Student: The target is a DUF2267 domain-containing protein from Mesorhizobium sp. Pch-S, with this sequence: MVSTGSHTYNDFTRAAEQAQHWVNELAEDMGWDEHDALRLLRTVLHAIRDWLSIEEVADLSSQLPTLIRGLFFEGWTADEPVRDRNKRDFVIRVRHGFGYDPNLDYDRAISAVFTLLDRHVSHGEIVQVRHSMKKALRQLWPHL

The starting nanobody is: EVQLVESGGGLVQAGGSLRLSCVASGITSGLGFVAWYRQPPGNERDWVATIFGSITIYADSVKGRFTVSRDNAKNTLYLQMNSLEPEDTATYYCWDFFRKIWGQGTLVTVSS

This is the structural model for those sequences.
Amino acid sequence: MVSTGSHTYNDFTRAAEQAQHWVNELAEDMGWDEHDALRLLRTVLHAIRDWLSIEEVADLSSQLPTLIRGLFFEGWTADEPVRDRNKRDFVIRVRHGFGYDPNLDYDRAISAVFTLLDRHVSHGEIVQVRHSMKKALRQLWPHL
Amino acid sequence: EVQLVESGGGLVQAGGSLRLSCVASGITSGLGFVAWYRQPPGNERDWVATIFGSITIYADSVKGRFTVSRDNAKNTLYLQMNSLEPEDTATYYCWDFFRKIWGQGTLVTVSS
């Protein structure tokens, strides 16, 4: 590429900075390095995606930074959402995607990602996402 | 003492192919957020391609011609460059976003 325009360079630079910021926030909240935080973020976003209808997936994705949205849609087949959307099955999906770790508190890990989303996604959209979840799972979101 | 070292650059005729490697030493966590950049002679460093977790993205100028990939067992980032054009002539650098370190670069020259 021979373009010297700051617009082209700044577009990617800003996307990378936003993605790095989200991963760093999660890493700090968990006390983890960024690589583990990224792996957690990926698997929780995939679980959320699987709990949502196609319309709800589209709505949430519109508020994700470009690289985070890429992770969100990775491998998605646009199937119907999970039929019984209970907390136990959500946690199982996260555990399978992240990898089994007997010392990991998955409720805490999931809550950290929910808190990250709550900080960055509009309140109205967070309310919609929470309404797609049953009470036990909804309780992992921060109280407003 | 984390280091990134690029290799695989050289002289190639237009239409040719090259595969660049970037070996990371001194790391224990792998390559989670990494990119290739290039600096054409007399110009600023430009973004080429990125791996972020499991996804890849490319600058418009290289889409369909370049493929970025990673071998976690070898802590190595690759750039497969096909259908090379004279405009691809540059020093190619790898960058690690989490560790904020650059490699030393490898020169690619594409002759017409």
């Amino acid at each position: 590429m021979v373009s010297t325009g700051s617009h082209t360079y700044n577009d990617f630079t800003r996307a990378a900075e936003q993605a790095q910021h989200w991963v760093n926030e999660l890493a700090e909240d968990m006390g983890w390095d960024e690589h583990d935080a990224l792996r957690l973020l990926r698997t929780v976003l995939h679980a959320i995606r699987d709990w949502l209808s196609i319309e709800e997936v589209a709505d949430l994705s519109s508020q994700l930074p470009t690289l985070i949205r890429g992770l969100f849609f990775e491998g998605w087949t646009a199937d119907e959402p999970v039929r019984d959307r209970n907390k136990r099955d959500f946690v199982i999906r996260v555990r399978h995607g992240f990898g089994y770790d007997p010392n990991l508190d998955y409720d805490r890990a999931i809550s950290a990602v929910f808190t990250l989303l709550d900080r960055h996604v509009s309140h109205g959209e967070i309310v919609q996402v929470r309404h797609s979840m049953k009470k036990a799972l909804r309780q992992l979101w921060p109280h407003l | 003492e984390v280091q990134l070292v690029e290799s695989g650059g050289g002289l190639v005729q237009a239409g040719g192919s090259l595969r660049l490697s970037c070996v990371a030493s001194g790391i224990t966590s792998g390559l989670g957020f990494v990119a290739w950049y290039r600096q054409p002679p007399g110009n600023e460093r430009d973004w080429v391609a990125t791996i972020f977790g499991s996804i890849t993205i490319y600058a418009d100028s290289v889409k369909g011609r370049f493929t970025v990939s990673r071998d976690n067992a070898k802590n190595t980032l690759y750039l497969q460059m096909n259908s090379l054009e004279p405009e691809d002539t540059a020093t190619y650098y790898c960058w690690d976003f989490f560790r904020k370190i650059w490699g030393q670069g490898t020169l690619v020259t594409v002759s017409s």

How does it sit on the target?

Tutor: All the structures and binding effects here are computed, not measured. Numbering runs sequentially along each chain, without an antibody scheme.

The binder sets phenylalanines against a mostly helical surface. F33 in CDR1 and F52 in CDR2 share a patch around target A19 and L67. In CDR3, F97 meets target F12 and A16, and F98 lies by V23 and L38. Binder W47, T50 and I57 also gather around target F12. Among the hydrogen bonds, binder S29 reaches target D33, the G30 and G32 backbones reach target H35, and S54 reaches target R42 and E74.

Student: What happens in the first step, F33->L?

Tutor: Binder F33 rests against target A16, A19, Q20 and L67. The leucine version is a far poorer predicted binder, so the starting design remains the current lead. No reliable pose emerges. Leucine is hydrophobic too, which suggests that the ring's size or flat shape matters.

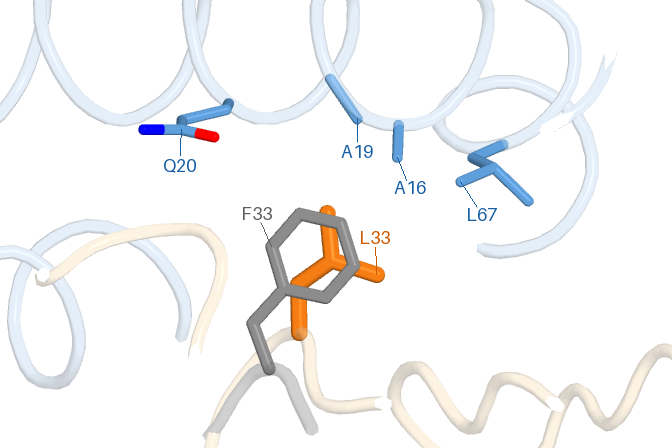
F33->L beside target A16, A19, Q20 and L67, with the old side chain gray, the new one orange and target residues blue. Here and below, any dashes link polar atoms that lie close in one sampled model; only those that persist from model to model count as bonds in the text.

Student: And F33->V?

Tutor: This swap takes the same ring away from target A16, A19, Q20 and L67. Predicted binding is greatly reduced, and the binder's placement is uncertain. Valine is probably too short to span the patch.

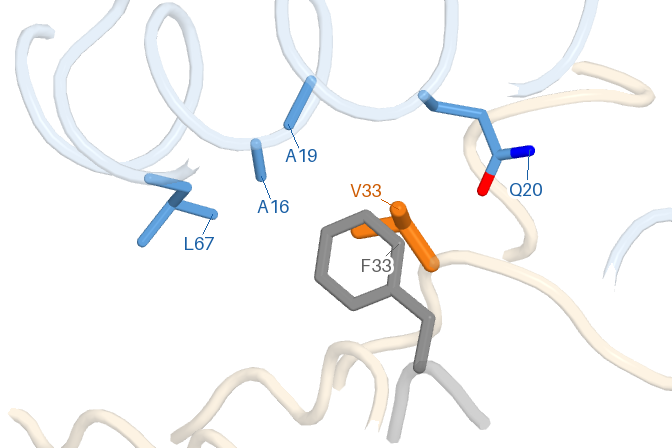
F33->V with target A16, A19, Q20 and L67.

Student: What about F52->L in CDR2?

Tutor: Binder F52 sits among target A19, V23, L38, L67, I68 and L71, a thoroughly nonpolar group. The variant ranks far worse. There is no dependable structure to inspect, but the smaller leucine would plausibly leave this pocket partly empty.

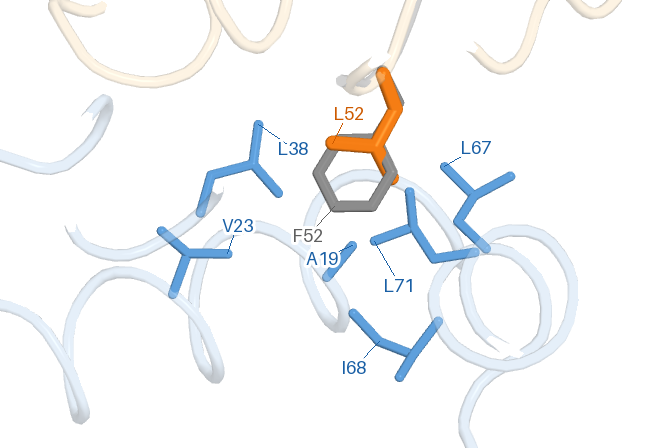
F52->L among target A19, V23, L38, L67, I68 and L71.

Student: What does I55->V do in that loop?

Tutor: Binder I55 touches target G70, L71 and E74. With valine, predicted binding is improved, and this design becomes the current lead. V55 keeps G70 and L71 but leaves E74, while binder S54 loses its hydrogen bond to target R42. Trimming a methyl group may ease crowding beside the charged E74, though the contacts alone don't explain the gain.

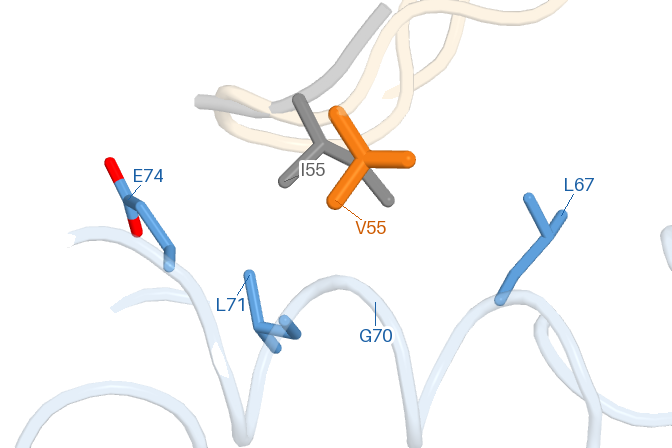
I55->V near target L67, G70, L71 and E74.

Student: With V55 carried forward, how does F52->D fare?

Tutor: Here the binder's ring contacts target A19, V23, L38, L67 and I68. Aspartate is expected to reduce affinity sharply, and it yields no trustworthy pose. Burying a charge among nonpolar side chains costs it its water without supplying a partner, which probably compounds the loss of the ring.

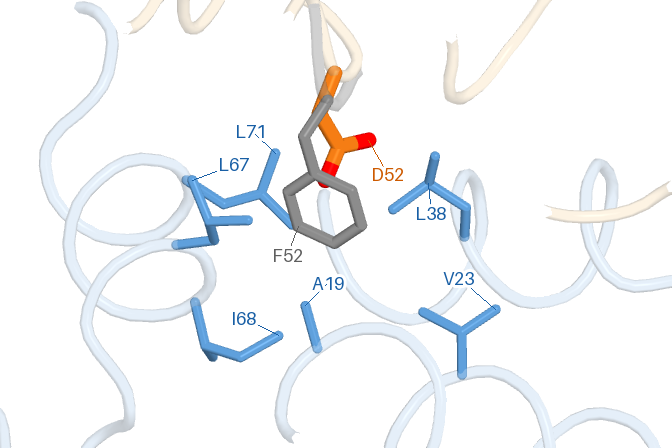
F52->D laid onto the earlier design's pose, with target A19, V23, L38, L67, I68 and L71.

Student: What about F98->Y in CDR3?

Tutor: Binder F98 lies against target V23, E34, H35 and L38, and the swap adds a hydroxyl at its tip. The result is expected to be a much weaker binder, with no clear placement on the target. The hydroxyl may lack either room or a hydrogen-bonding partner.

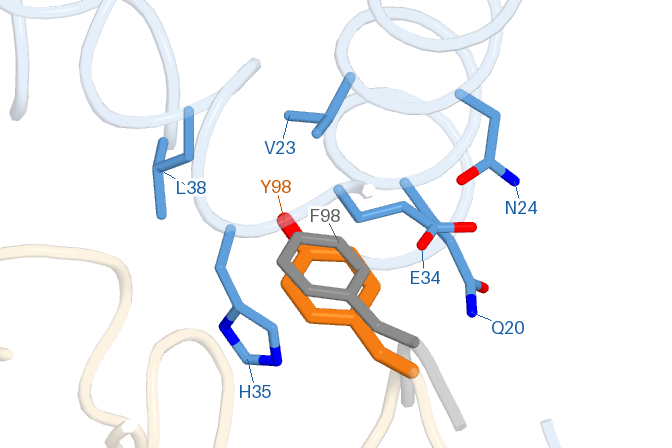
F98->Y with target Q20, V23, N24, E34, H35 and L38.

Student: And the same change in CDR1, F33->Y?

Tutor: That modifies the ring facing target A16, A19, Q20 and L67. It ranks far worse than the current lead, and the complex cannot be modelled with confidence. Being aromatic is apparently not enough; a polar tip may fit badly in this largely nonpolar spot.

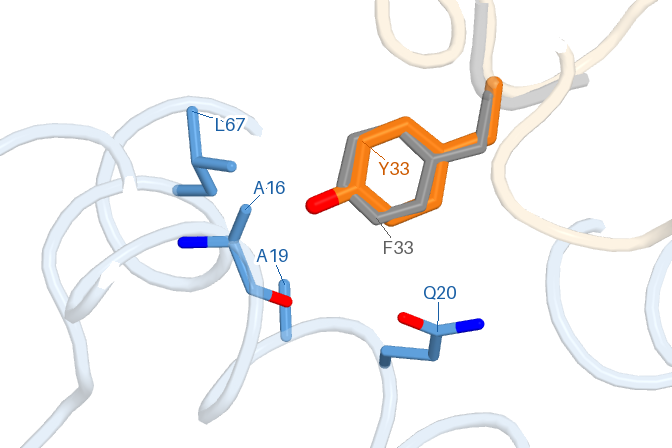
F33->Y laid onto the earlier design's pose, with target A16, A19, Q20 and L67.

Student: What comes of G32->D, next door?

Tutor: In the current lead, binder G32 only grazes target H35 and L38. The aspartate version is a better predicted binder and takes over as the current lead. D32 rests against target H35 and hydrogen-bonds to it, and binder R99 in CDR3 gains a hydrogen bond to the same histidine. A carboxylate is a good acceptor for a histidine NH, so the likely benefit is a polar pairing where glycine has no side chain to offer.

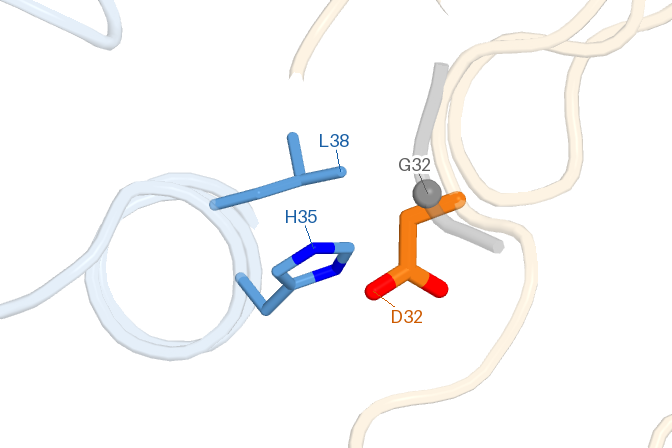
G32->D beside target H35 and L38.

Student: Now that we have D32 and V55, what does S54->A do?

Tutor: Binder S54 touches target E74 and forms a hydrogen bond with it. Predicted binding is essentially unchanged, so the current lead keeps serine. Alanine still touches E74, without the bond. That bond seems to add little, perhaps because water can satisfy the glutamate about as well.

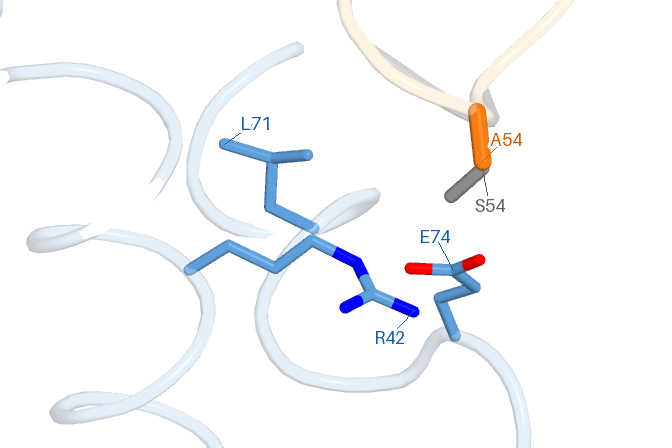
S54->A near target R42, L71 and E74.

Student: How about F98->L?

Tutor: This removes the binder's ring from target V23, E34, H35 and L38. Predicted binding is strongly reduced, with no convincing pose. Taken with tyrosine, this suggests a close fit to phenylalanine, with leucine offering too little surface and tyrosine an unwelcome tip.

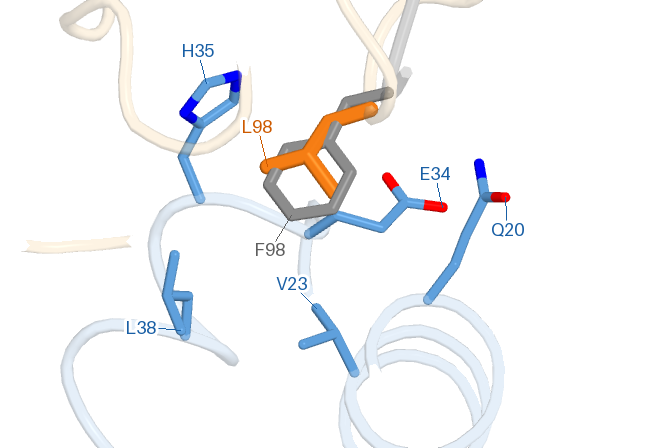
F98->L with target Q20, V23, E34, H35 and L38.

Student: What happens with F33->H?

Tutor: A smaller, more polar ring replaces the one on target A16, A19, Q20 and L67. This is a much poorer predicted binder. H33 keeps A16 and Q20, adding a hydrogen bond to Q20, but loses A19 and L67. The binder also shifts: its T50 and F97 leave target F12, and F97 settles against Q20. The new bond apparently cannot repay the lost hydrophobic packing.

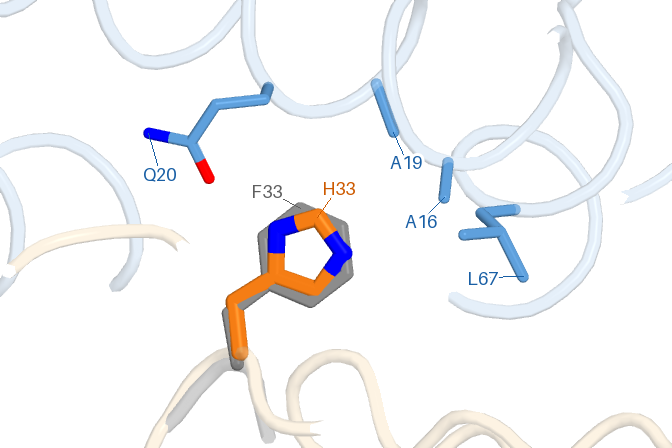
F33->H with target A16, A19, Q20 and L67.

Student: And D32->E?

Tutor: Binder D32 lies against target H35 and hydrogen-bonds to it; glutamate carries the same charge one methylene farther out. The swap is expected to reduce affinity greatly. E32 still touches H35, but the hydrogen bond is gone, so the carboxylate's position probably matters more than charge alone.

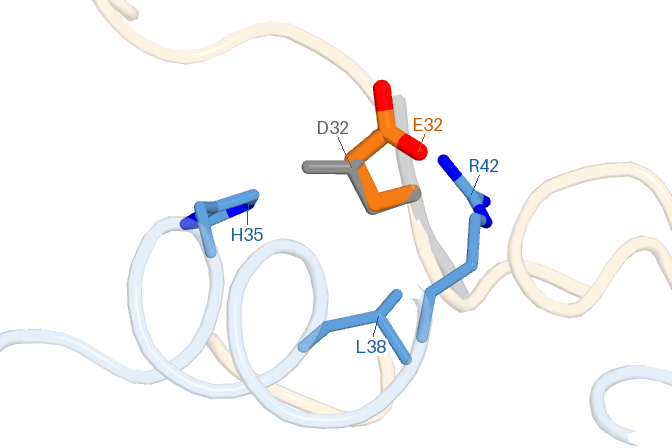
D32->E near target H35, L38 and R42.

Student: What does F33->W give?

Tutor: It enlarges the ring that meets target A16, A19, Q20 and L67. The variant ranks about the same, and the current lead keeps F33. W33 covers all those residues, although binder F52 loses touch with target V23, and S54 no longer nestles against target E74. A broad, mostly nonpolar ring seems to serve here, with no net reward for extra bulk.

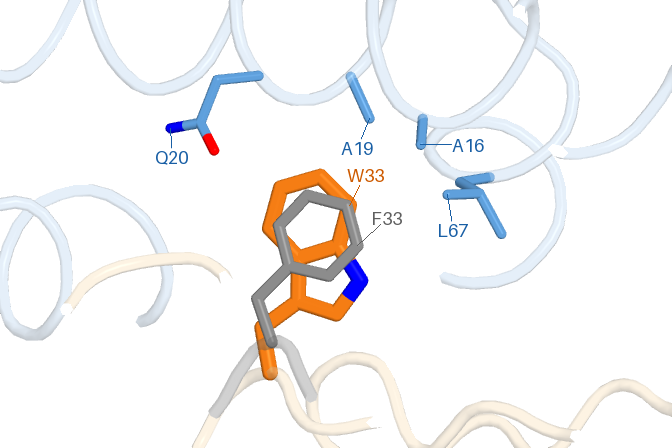
F33->W with target A16, A19, Q20 and L67.

Student: How does F52->D fare with D32 present?

Tutor: Binder F52 is surrounded by target A19, V23, L38, L67, I68 and L71. Again the variant ranks far worse and has no reliable pose. The added bonds to target H35 seem unable to offset a charge in this pocket.

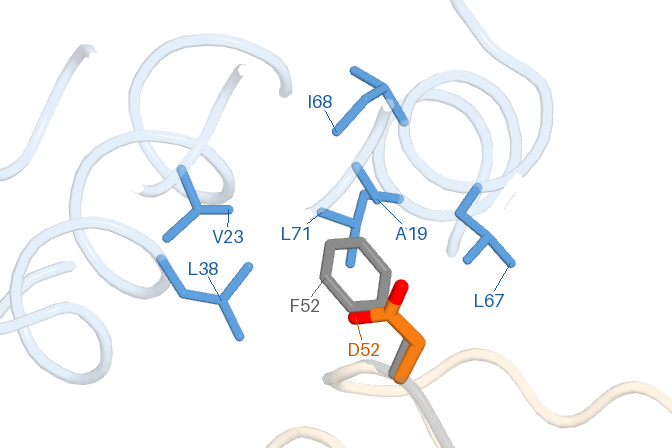
F52->D laid onto the earlier design's pose, among target A19, V23, L38, L67, I68 and L71.

Student: What about F33->I?

Tutor: A branched chain replaces the ring on target A16, A19, Q20 and L67. This design is expected to be a far weaker binder, and where it sits is unclear. Like valine, isoleucine branches near the backbone and probably cannot mimic the ring's flat face.

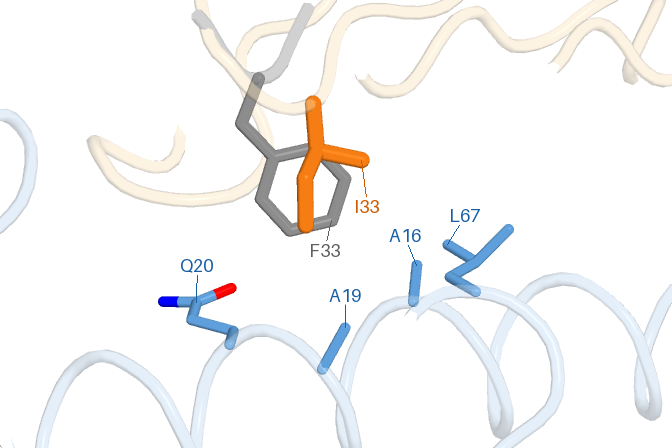
F33->I with target A16, A19, Q20 and L67.

Student: And F33->L, this time on the current lead?

Tutor: Binder F33 still covers target A16, A19, Q20 and L67. Predicted binding is again greatly reduced. This step gives a shifted pose, in which L33 reaches only A16 and Q20. Binder T50 and F97 lose target F12, and V55 loses target L71, while S54 gains a backbone hydrogen bond to target E74. The parallel with histidine suggests that reaching A19 and L67 helps seat the whole binder.

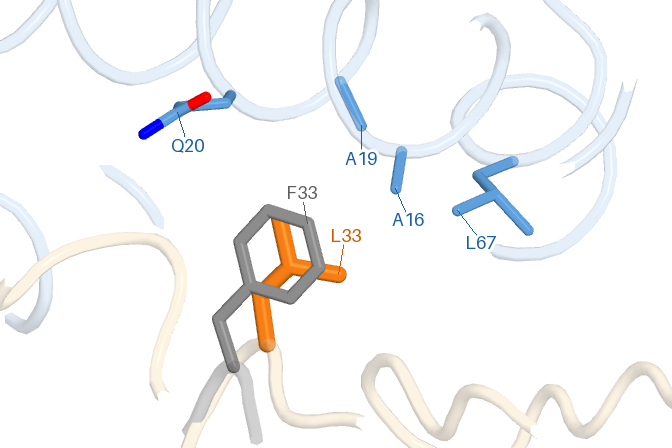
F33->L with target A16, A19, Q20 and L67.

Student: What does D32->L do?

Tutor: It replaces the binder's aspartate, hydrogen-bonded to target H35, with a nonpolar side chain of similar shape. The result is a far poorer predicted binder whose pose is unresolved. Leucine's side chain cannot form that bond. Since glycine is tolerated here, its greasy bulk may also get in the way.

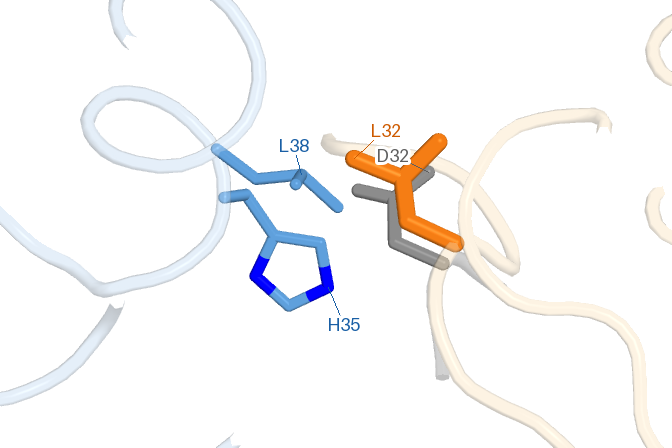
D32->L beside target H35 and L38.

Student: Which design ranks best overall?

Tutor: The one carrying I55->V and G32->D. It is a far better predicted binder than the start, and its interface is modelled with confidence. Its sequence is: EVQLVESGGGLVQAGGSLRLSCVASGITSGLDFVAWYRQPPGNERDWVATIFGSVTIYADSVKGRFTVSRDNAKNTLYLQMNSLEPEDTATYYCWDFFRKIWGQGTLVTVSS

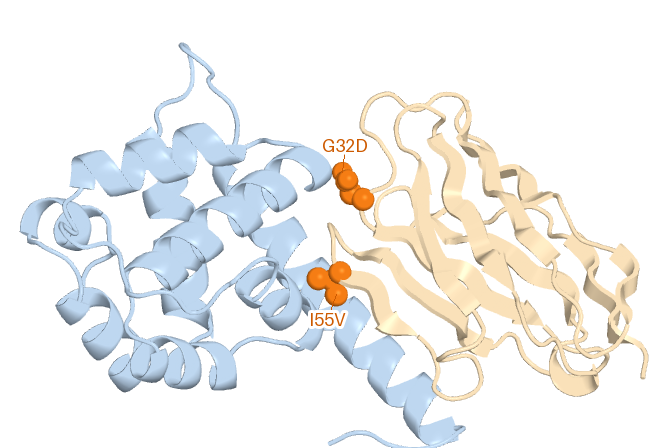
The whole final complex, with the target pale blue, the binder pale orange and the side chains from G32->D and I55->V as orange spheres.

Student: So what does this target want from a binder?

Tutor: The predictions favor large, nonpolar rings against its helices. That means phenylalanine at binder position 52 for the pocket including target L38, I68 and L71, phenylalanine at 98 beside target V23 and H35, and phenylalanine or tryptophan at 33 to reach target A19 and L67. Binder W47, T50, I57 and F97 cover target F12, though no swap tests them.

Around that core, they favor aspartate at binder position 32, joining R99 in hydrogen-bonding to target H35, and valine over isoleucine at 55. Position 54 accepts serine or alanine.

They argue against aliphatic side chains in place of the rings at 33, 52 and 98, tyrosine at 33 or 98, histidine at 33, aspartate at 52, and glutamate or leucine at 32. On this surface, even a conservative swap can carry a large predicted cost.